# A nanobody against a Clostridium dUTPase

The surface this nanobody covers combines helices and loops, with hydrophobic side chains, exposed backbone and several acidic residues. It belongs to a dimeric dUTPase from Clostridium, of the all-alpha NTP pyrophosphatase (MazG) superfamily. Both the structures and the effects on binding described here are computed, not measured.

The target sequence, possibly one domain of the protein: MHIAKLFEIESKSDNKLFIDNSLSEYKIIARKHVQLHIALSDLASETKCYQYWIGKQKKLNADAILDKYIYCLKHIISLGLYNSYNDIDEIEIEPSEYCLSDQFLNLYIDINDLVISPSKDHFITLIEDYLSLGISLGFTEELITDSFSNCKKQLAL

The starting nanobody: QVQLQESGGGLVQAGGSLRLSCAASGSTSSILSMGWYRQAPGKEREFVAAITKLDLPLYADSVKGRFTISRDNAKNTVYLQMNSLKPEDTAVYYCAVNLRSTRGRAYWGQGTQVTVSS

Backbone model:
Amino acid sequence: MHIAKLFEIESKSDNKLFIDNSLSEYKIIARKHVQLHIALSDLASETKCYQYWIGKQKKLNADAILDKYIYCLKHIISLGLYNSYNDIDEIEIEPSEYCLSDQFLNLYIDINDLVISPSKDHFITLIEDYLSLGISLGFTEELITDSFSNCKKQLAL
Amino acid sequence: QVQLQESGGGLVQAGGSLRLSCAASGSTSSILSMGWYRQAPGKEREFVAAITKLDLPLYADSVKGRFTISRDNAKNTVYLQMNSLKPEDTAVYYCAVNLRSTRGRAYWGQGTQVTVSS
């Protein structure tokens, strides 16, 4: 997947207009990580992957899943730009053998590893695992890229 | 290894209907999603509809309410029911399959022509 294209698209985004510049850089980064946890959890909620009990199957909303997938991806890409991790051209997506709930658990670990030990390697692990989740949801690279390009939502909104 | 056979295209008058089908054959391992893209002359290929691993349909805004996607997993076949066709629906329609082995890259069919006359 051409990750460089996603960095380019997001770098031209107007989301910087909503940053509270009275915050320290440390507080901005901490809030970006909290927002990333929220965005990932909103996606998990739409998949209903957390249901461990027998009950009526709720109808999933494919549009909402895609929208929240792209929204969370925009947060990941924005974090990469902010920390200068954007020296990445392509990522070969590795399909996951894990169920959705295990993939979400691993993604929470990846976010927390990036908090505890900020590095390009931890960022690459996060984005690799996140793209693998997209394949598990049935999205193609083309659909992800097109939806990312056509999404006009600002990250702060 | 994987072959896609599109069928059901053709010429139809505006307001008419067509049903496209795409059958996947050969060494299919695990189909994660199937769908349709279209390309009009001189335009870029655009998303039309897909049915994801969660067995739920996605549609482009331009076709919502007119087109219906469905999937027969036993036959590895996807169908696109196109109703209330408009001249702007004229395009080559490409079947797209997302396999685990293709690592997120769409595997494309050869396409089928749909022509909507006024």

Numbering runs sequentially along each chain, without an antibody scheme. Every mutation is in the binder, and each candidate is built on and compared with the reference, the best design so far.

## R105->G

In CDR3, R105 forms a salt bridge with target E92. The probable effect of R105->G on binding is a large impairment. No reliable bound arrangement emerges. Glycine removes the charge and loosens the backbone, and either could matter.

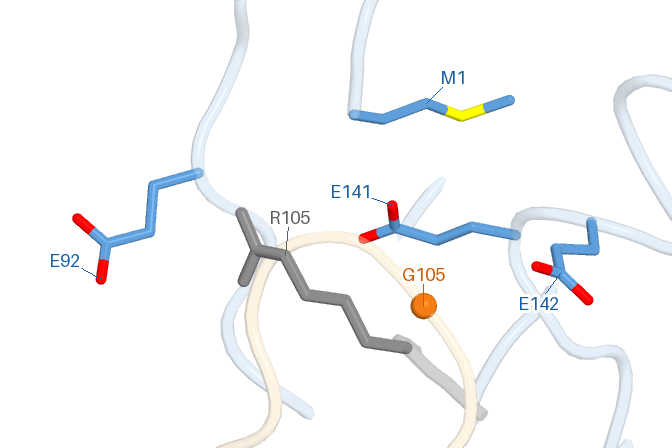
R105->G beside target E92, E141 and E142, with the old side chain in gray, the new one in orange and target residues in blue. The close-ups each come from a single predicted structure, whose polar contacts are dashed; only those that persist from model to model count as bonds in the text.

## A106->I

The backbone of A106, in CDR3, hydrogen-bonds to target E142. With A106->I, the candidate is likely a better binder than the reference. Isoleucine rests against target T140 and E142, probably covering nonpolar atoms that alanine is too short to reach. This candidate becomes the reference.

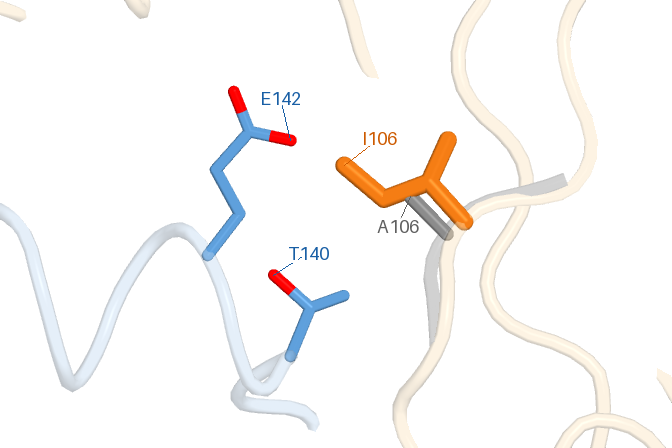
A106->I with target T140 and E142.

## R103->I

R103, in CDR3, lies against target E92 and P95 and forms a salt bridge with E94. In the R103->I variant, predicted recognition of the target is far poorer. Its placement is uncertain. A short hydrocarbon side chain seems ill suited to this acidic loop.

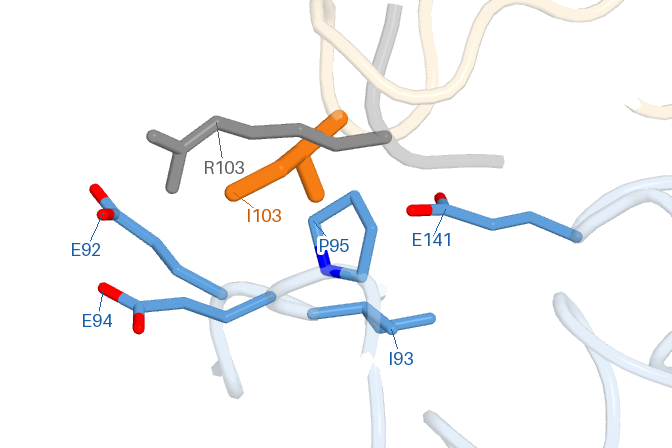
R103->I near target E92, E94 and P95.

## N98->P

N98, in CDR3, contacts target T140. With N98->P included, the binder is expected to underperform the reference badly. The model finds no convincing complex. Proline restricts the backbone and lacks an amide hydrogen, so it may distort the base of CDR3.

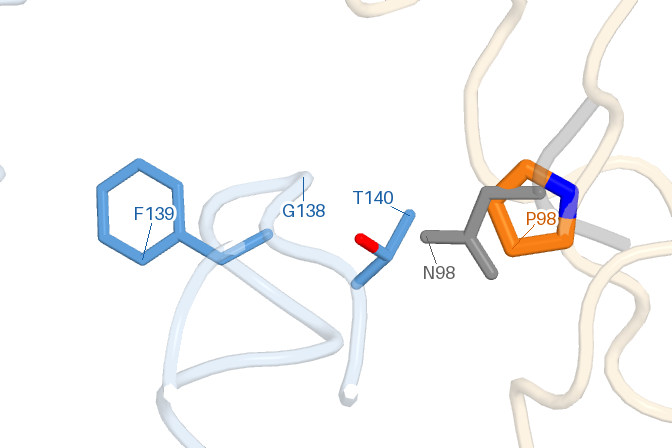
N98->P near target G138, F139 and T140.

## R103->N

This mutation puts a polar amide in place of the arginine that meets target E92, E94 and P95. With R103->N, binding would probably be severely compromised. The binder again has no dependable placement. Since neither isoleucine nor asparagine serves, the position seems to need arginine's charge, its reach, or both.

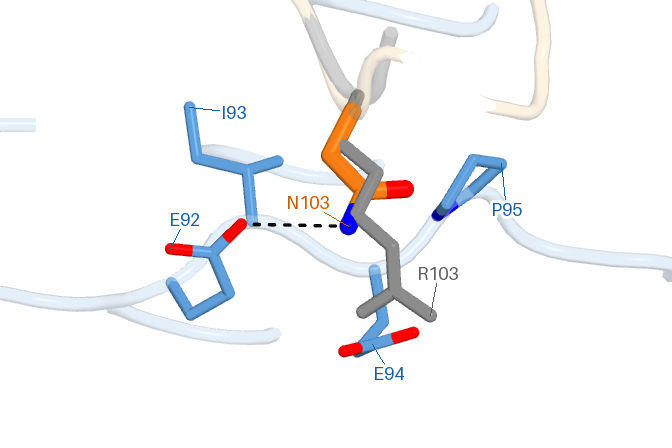
R103->N near target E92, E94 and P95.

## L56->V

L56, in CDR2, touches target L60 and A62. The probable result of L56->V is impaired binding. Valine keeps those partners, and binder L58 gains contact with target L143, so the contacts alone do not explain the decline. The shorter side chain may fill the space less well.

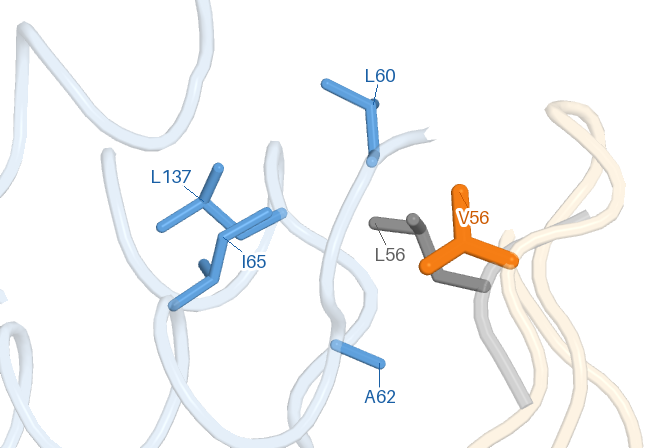
L56->V near target L60, A62 and I65.

## I106->L

I106 rests against target T140 and E142. The I106->L candidate is likely a far poorer binder than the reference. It yields no trustworthy complex. Leucine has the same size but branches farther from the backbone, which suggests that shape matters here as well as hydrophobicity.

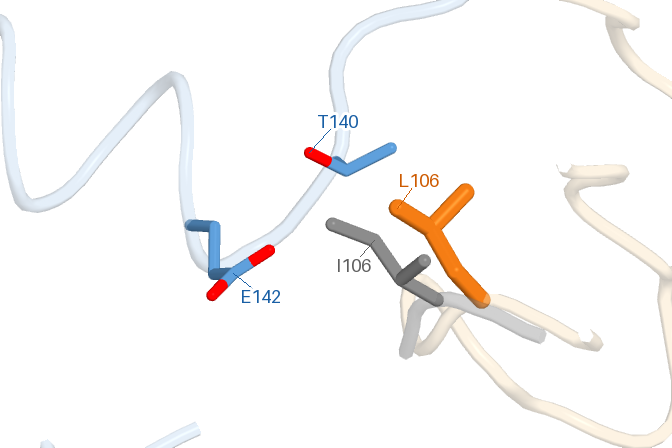
I106->L with target T140 and E142.

## R100->S

R100, in CDR3, lies along target P95 and hydrogen-bonds to the backbone of S96. In the R100->S variant, modelled recognition is poorer than in the reference. Serine still touches P95 but loses the hydrogen bond, probably because it cannot reach.

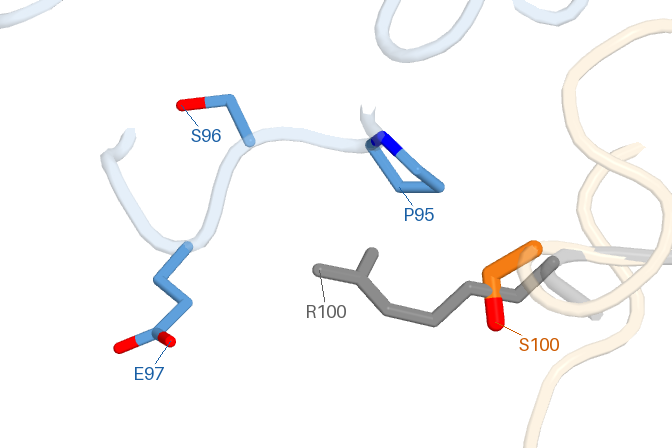
R100->S near target P95, S96 and E97.

## R100->I

Here the arginine that meets target P95 and S96 gives way to a branched hydrocarbon. With R100->I present, the binder is expected to fall far short of the reference. No bound position is well supported. Isoleucine's side chain cannot hydrogen-bond, and its bulk near the backbone may be harder to accommodate than serine.

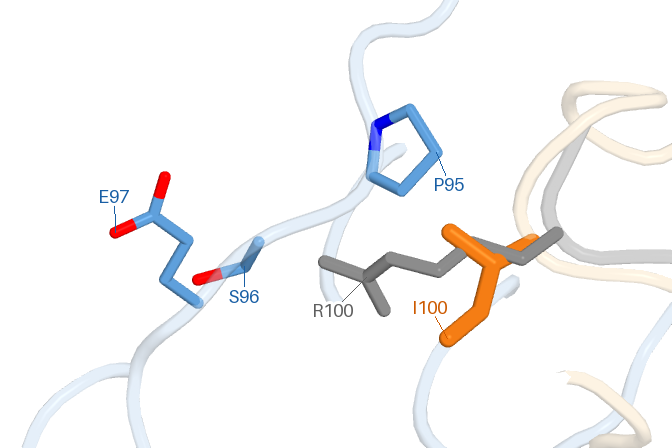
R100->I near target P95, S96 and E97.

## N98->E

This mutation makes the asparagine beside target T140 longer and acidic. With N98->E, binding would probably be greatly compromised. The model cannot place the binder reliably. A carboxylate may be costly to bury against the target's G138 to T140 loop, especially on an already acidic surface.

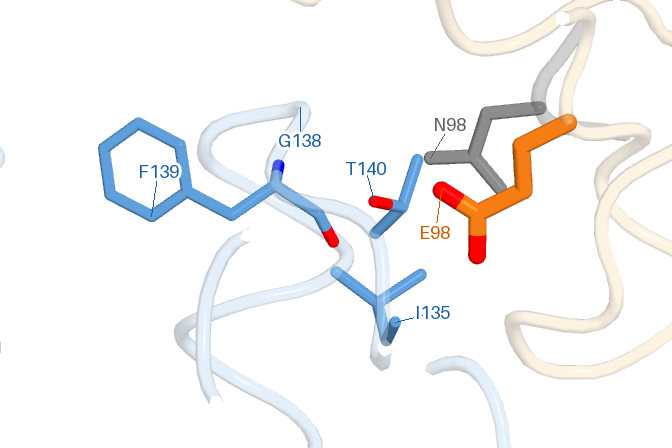
N98->E near target I135, G138, F139 and T140.

## L58->W

L58, in CDR2, sits against a hydrophobic patch of target A62, L66 and F139. For L58->W, the prediction is a large impairment. No credible complex results. Tryptophan's double ring is probably too bulky for the space.

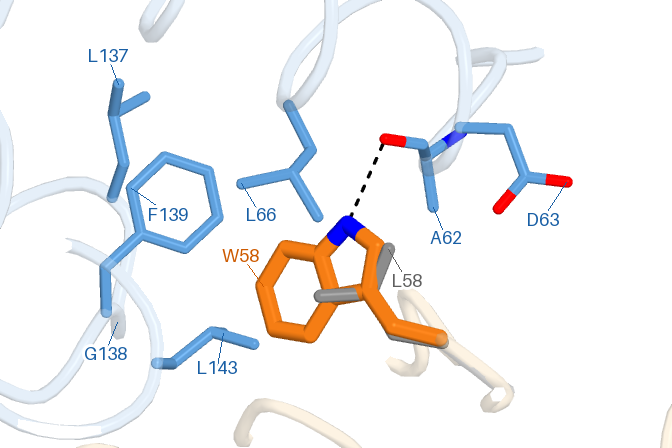
L58->W near target A62, L66, F139 and L143.

## L58->F

A single aromatic ring now replaces the leucine against target A62, L66 and F139. The L58->F candidate likely binds on par with the reference. Phenylalanine keeps the same partners, so the patch appears to accept it without benefit. The reference still carries only A106->I.

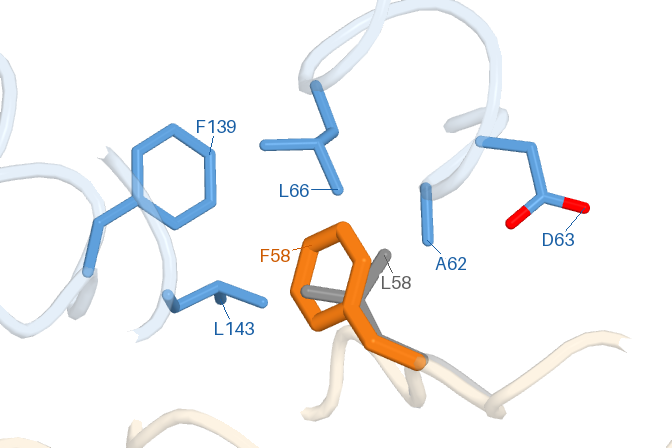
L58->F near target A62, L66 and F139.

## N98->L

This mutation gives the position beside target T140 a nonpolar side chain about the size of asparagine. In the N98->L variant, predicted recognition improves over the reference. Leucine touches target G138 as well as T140, although binder R103 loses contact with target P95. Leucine plausibly covers this loop without glutamate's charge or proline's constraint. The reference is now A106->I + N98->L.

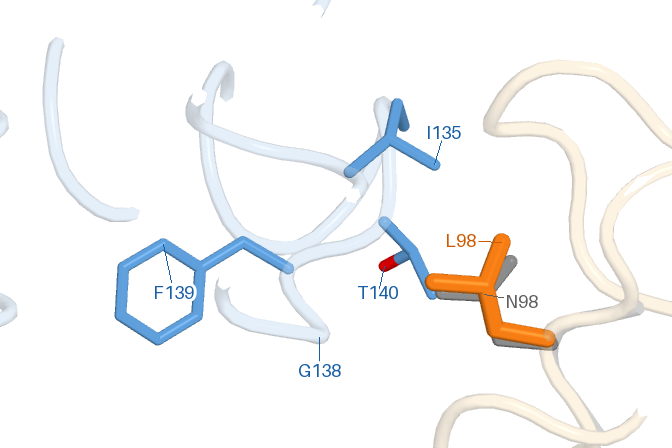
N98->L near target G138, F139 and T140.

## R100->I with L98 present

In this reference, R100 meets target P95 and the S96 backbone, and also forms a salt bridge with E97. With R100->I included, the binder is expected to trail the reference by a wide margin. Its placement is again unresolved. Isoleucine can replace neither polar interaction, and binder L98 apparently does not compensate.

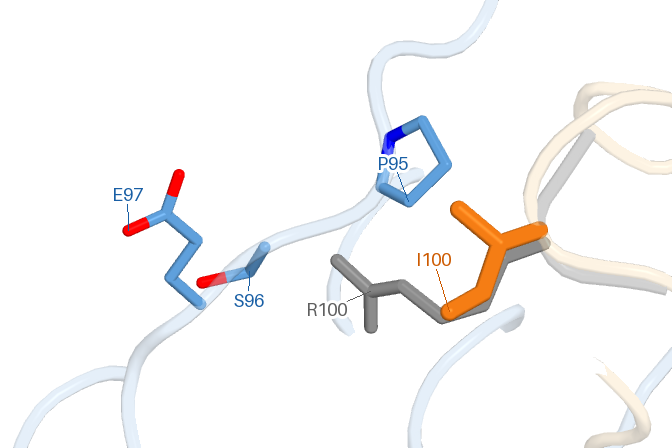
R100->I near target P95, S96 and E97.

## P57->E

P57, in CDR2, only grazes target A62. With P57->E, binding would probably be greatly improved. Glutamate itself merely brushes target K59 and A62, but its neighbours gain contacts: binder L54 with target L137, and binder L56 with target I65 and F139. Removing proline may let CDR2 settle closer. Attraction to K59 could help, though no salt bridge is modelled. The reference becomes A106->I + N98->L + P57->E.

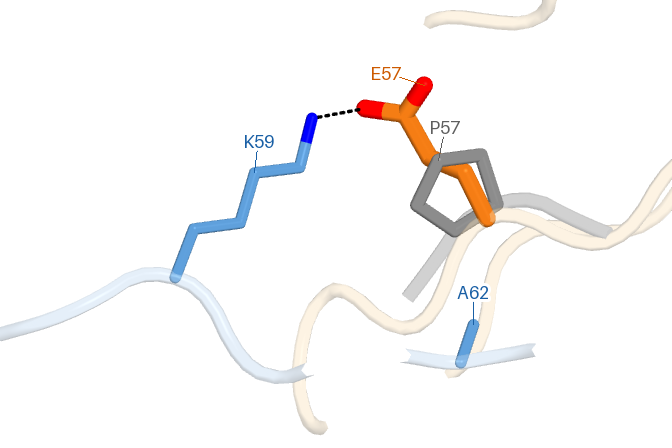
P57->E with target K59 and A62.

## L58->F with E57 present

L58 still contacts target A62, L66 and F139, now with E57 as its neighbour in the binder. Here L58->F is a probable impairment. Phenylalanine keeps those partners, but binder L54 loses target L137 and binder L56 loses target F139. The ring may keep CDR2 from sitting as closely, which would explain why a mutation that looked neutral earlier now carries a cost.

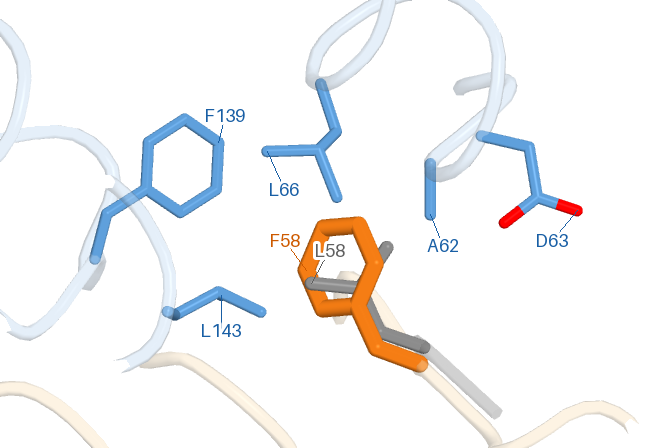
L58->F near target A62, L66 and F139.

## L98->I

L98 covers target G138 and T140. The L98->I candidate is likely a much poorer binder than the reference. Isoleucine keeps T140 but trades G138 for F139, while binder L56 loses its own contact with target F139. Branching next to the backbone may shift how the binder sits, so hydrophobicity alone seems insufficient.

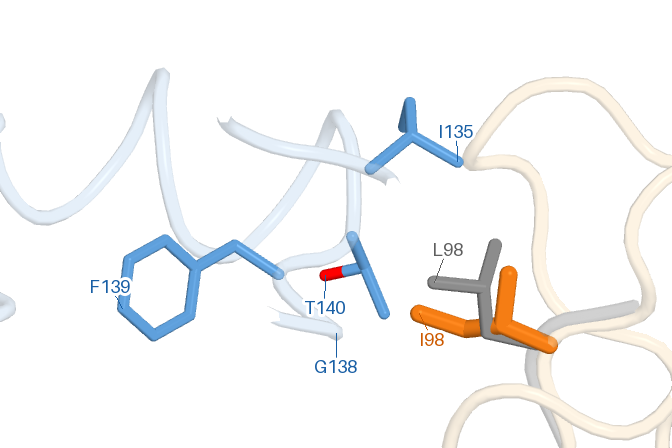
L98->I near target G138, F139 and T140.

## The resulting design

The best design carries A106->I + N98->L + P57->E. It is predicted to bind far better than the starting nanobody, and its interface is modelled with confidence.

Its sequence: QVQLQESGGGLVQAGGSLRLSCAASGSTSSILSMGWYRQAPGKEREFVAAITKLDLELYADSVKGRFTISRDNAKNTVYLQMNSLKPEDTAVYYCAVLLRSTRGRIYWGQGTQVTVSS

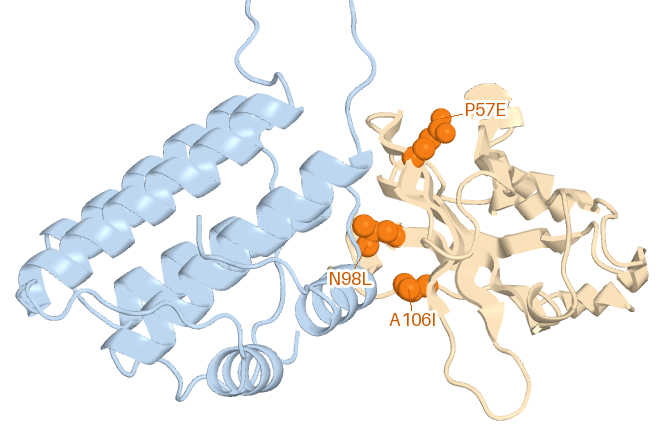
The final complex, with the target in pale blue, the binder in pale orange and the side chains that differ from the start as orange spheres.

## What this target wants from a binder

Along the target's acidic loop from E92 to E97, the predictions favor long, positively charged side chains. In the final model, binder R103 pairs with target E92 and E94, R105 pairs with E92, and R100 reaches the target's S96 backbone. Every replacement tried for these arginines lowers predicted binding.

Around target G138, T140 and E142, they favor nonpolar side chains of a particular shape: leucine at binder position 98 and isoleucine at 106. Swapping either for its isomer is strongly disfavored, as is proline or glutamate at 98.

On the hydrophobic patch of target L60, A62, I65, L66 and F139, they favor leucine at binder positions 56 and 58, with glutamate rather than proline between them. Valine at 56 and tryptophan at 58 are disfavored, and phenylalanine at 58 is at best neutral.

Other modelled contacts go untested, including hydrogen bonds from binder S33 and G104 to the backbone of target G138 and E141 respectively, and the salt bridge between binder K64 and target D63. Overall, the predictions favor keeping the CDR3 arginines and fitting medium-sized aliphatic side chains closely to the rest of the site.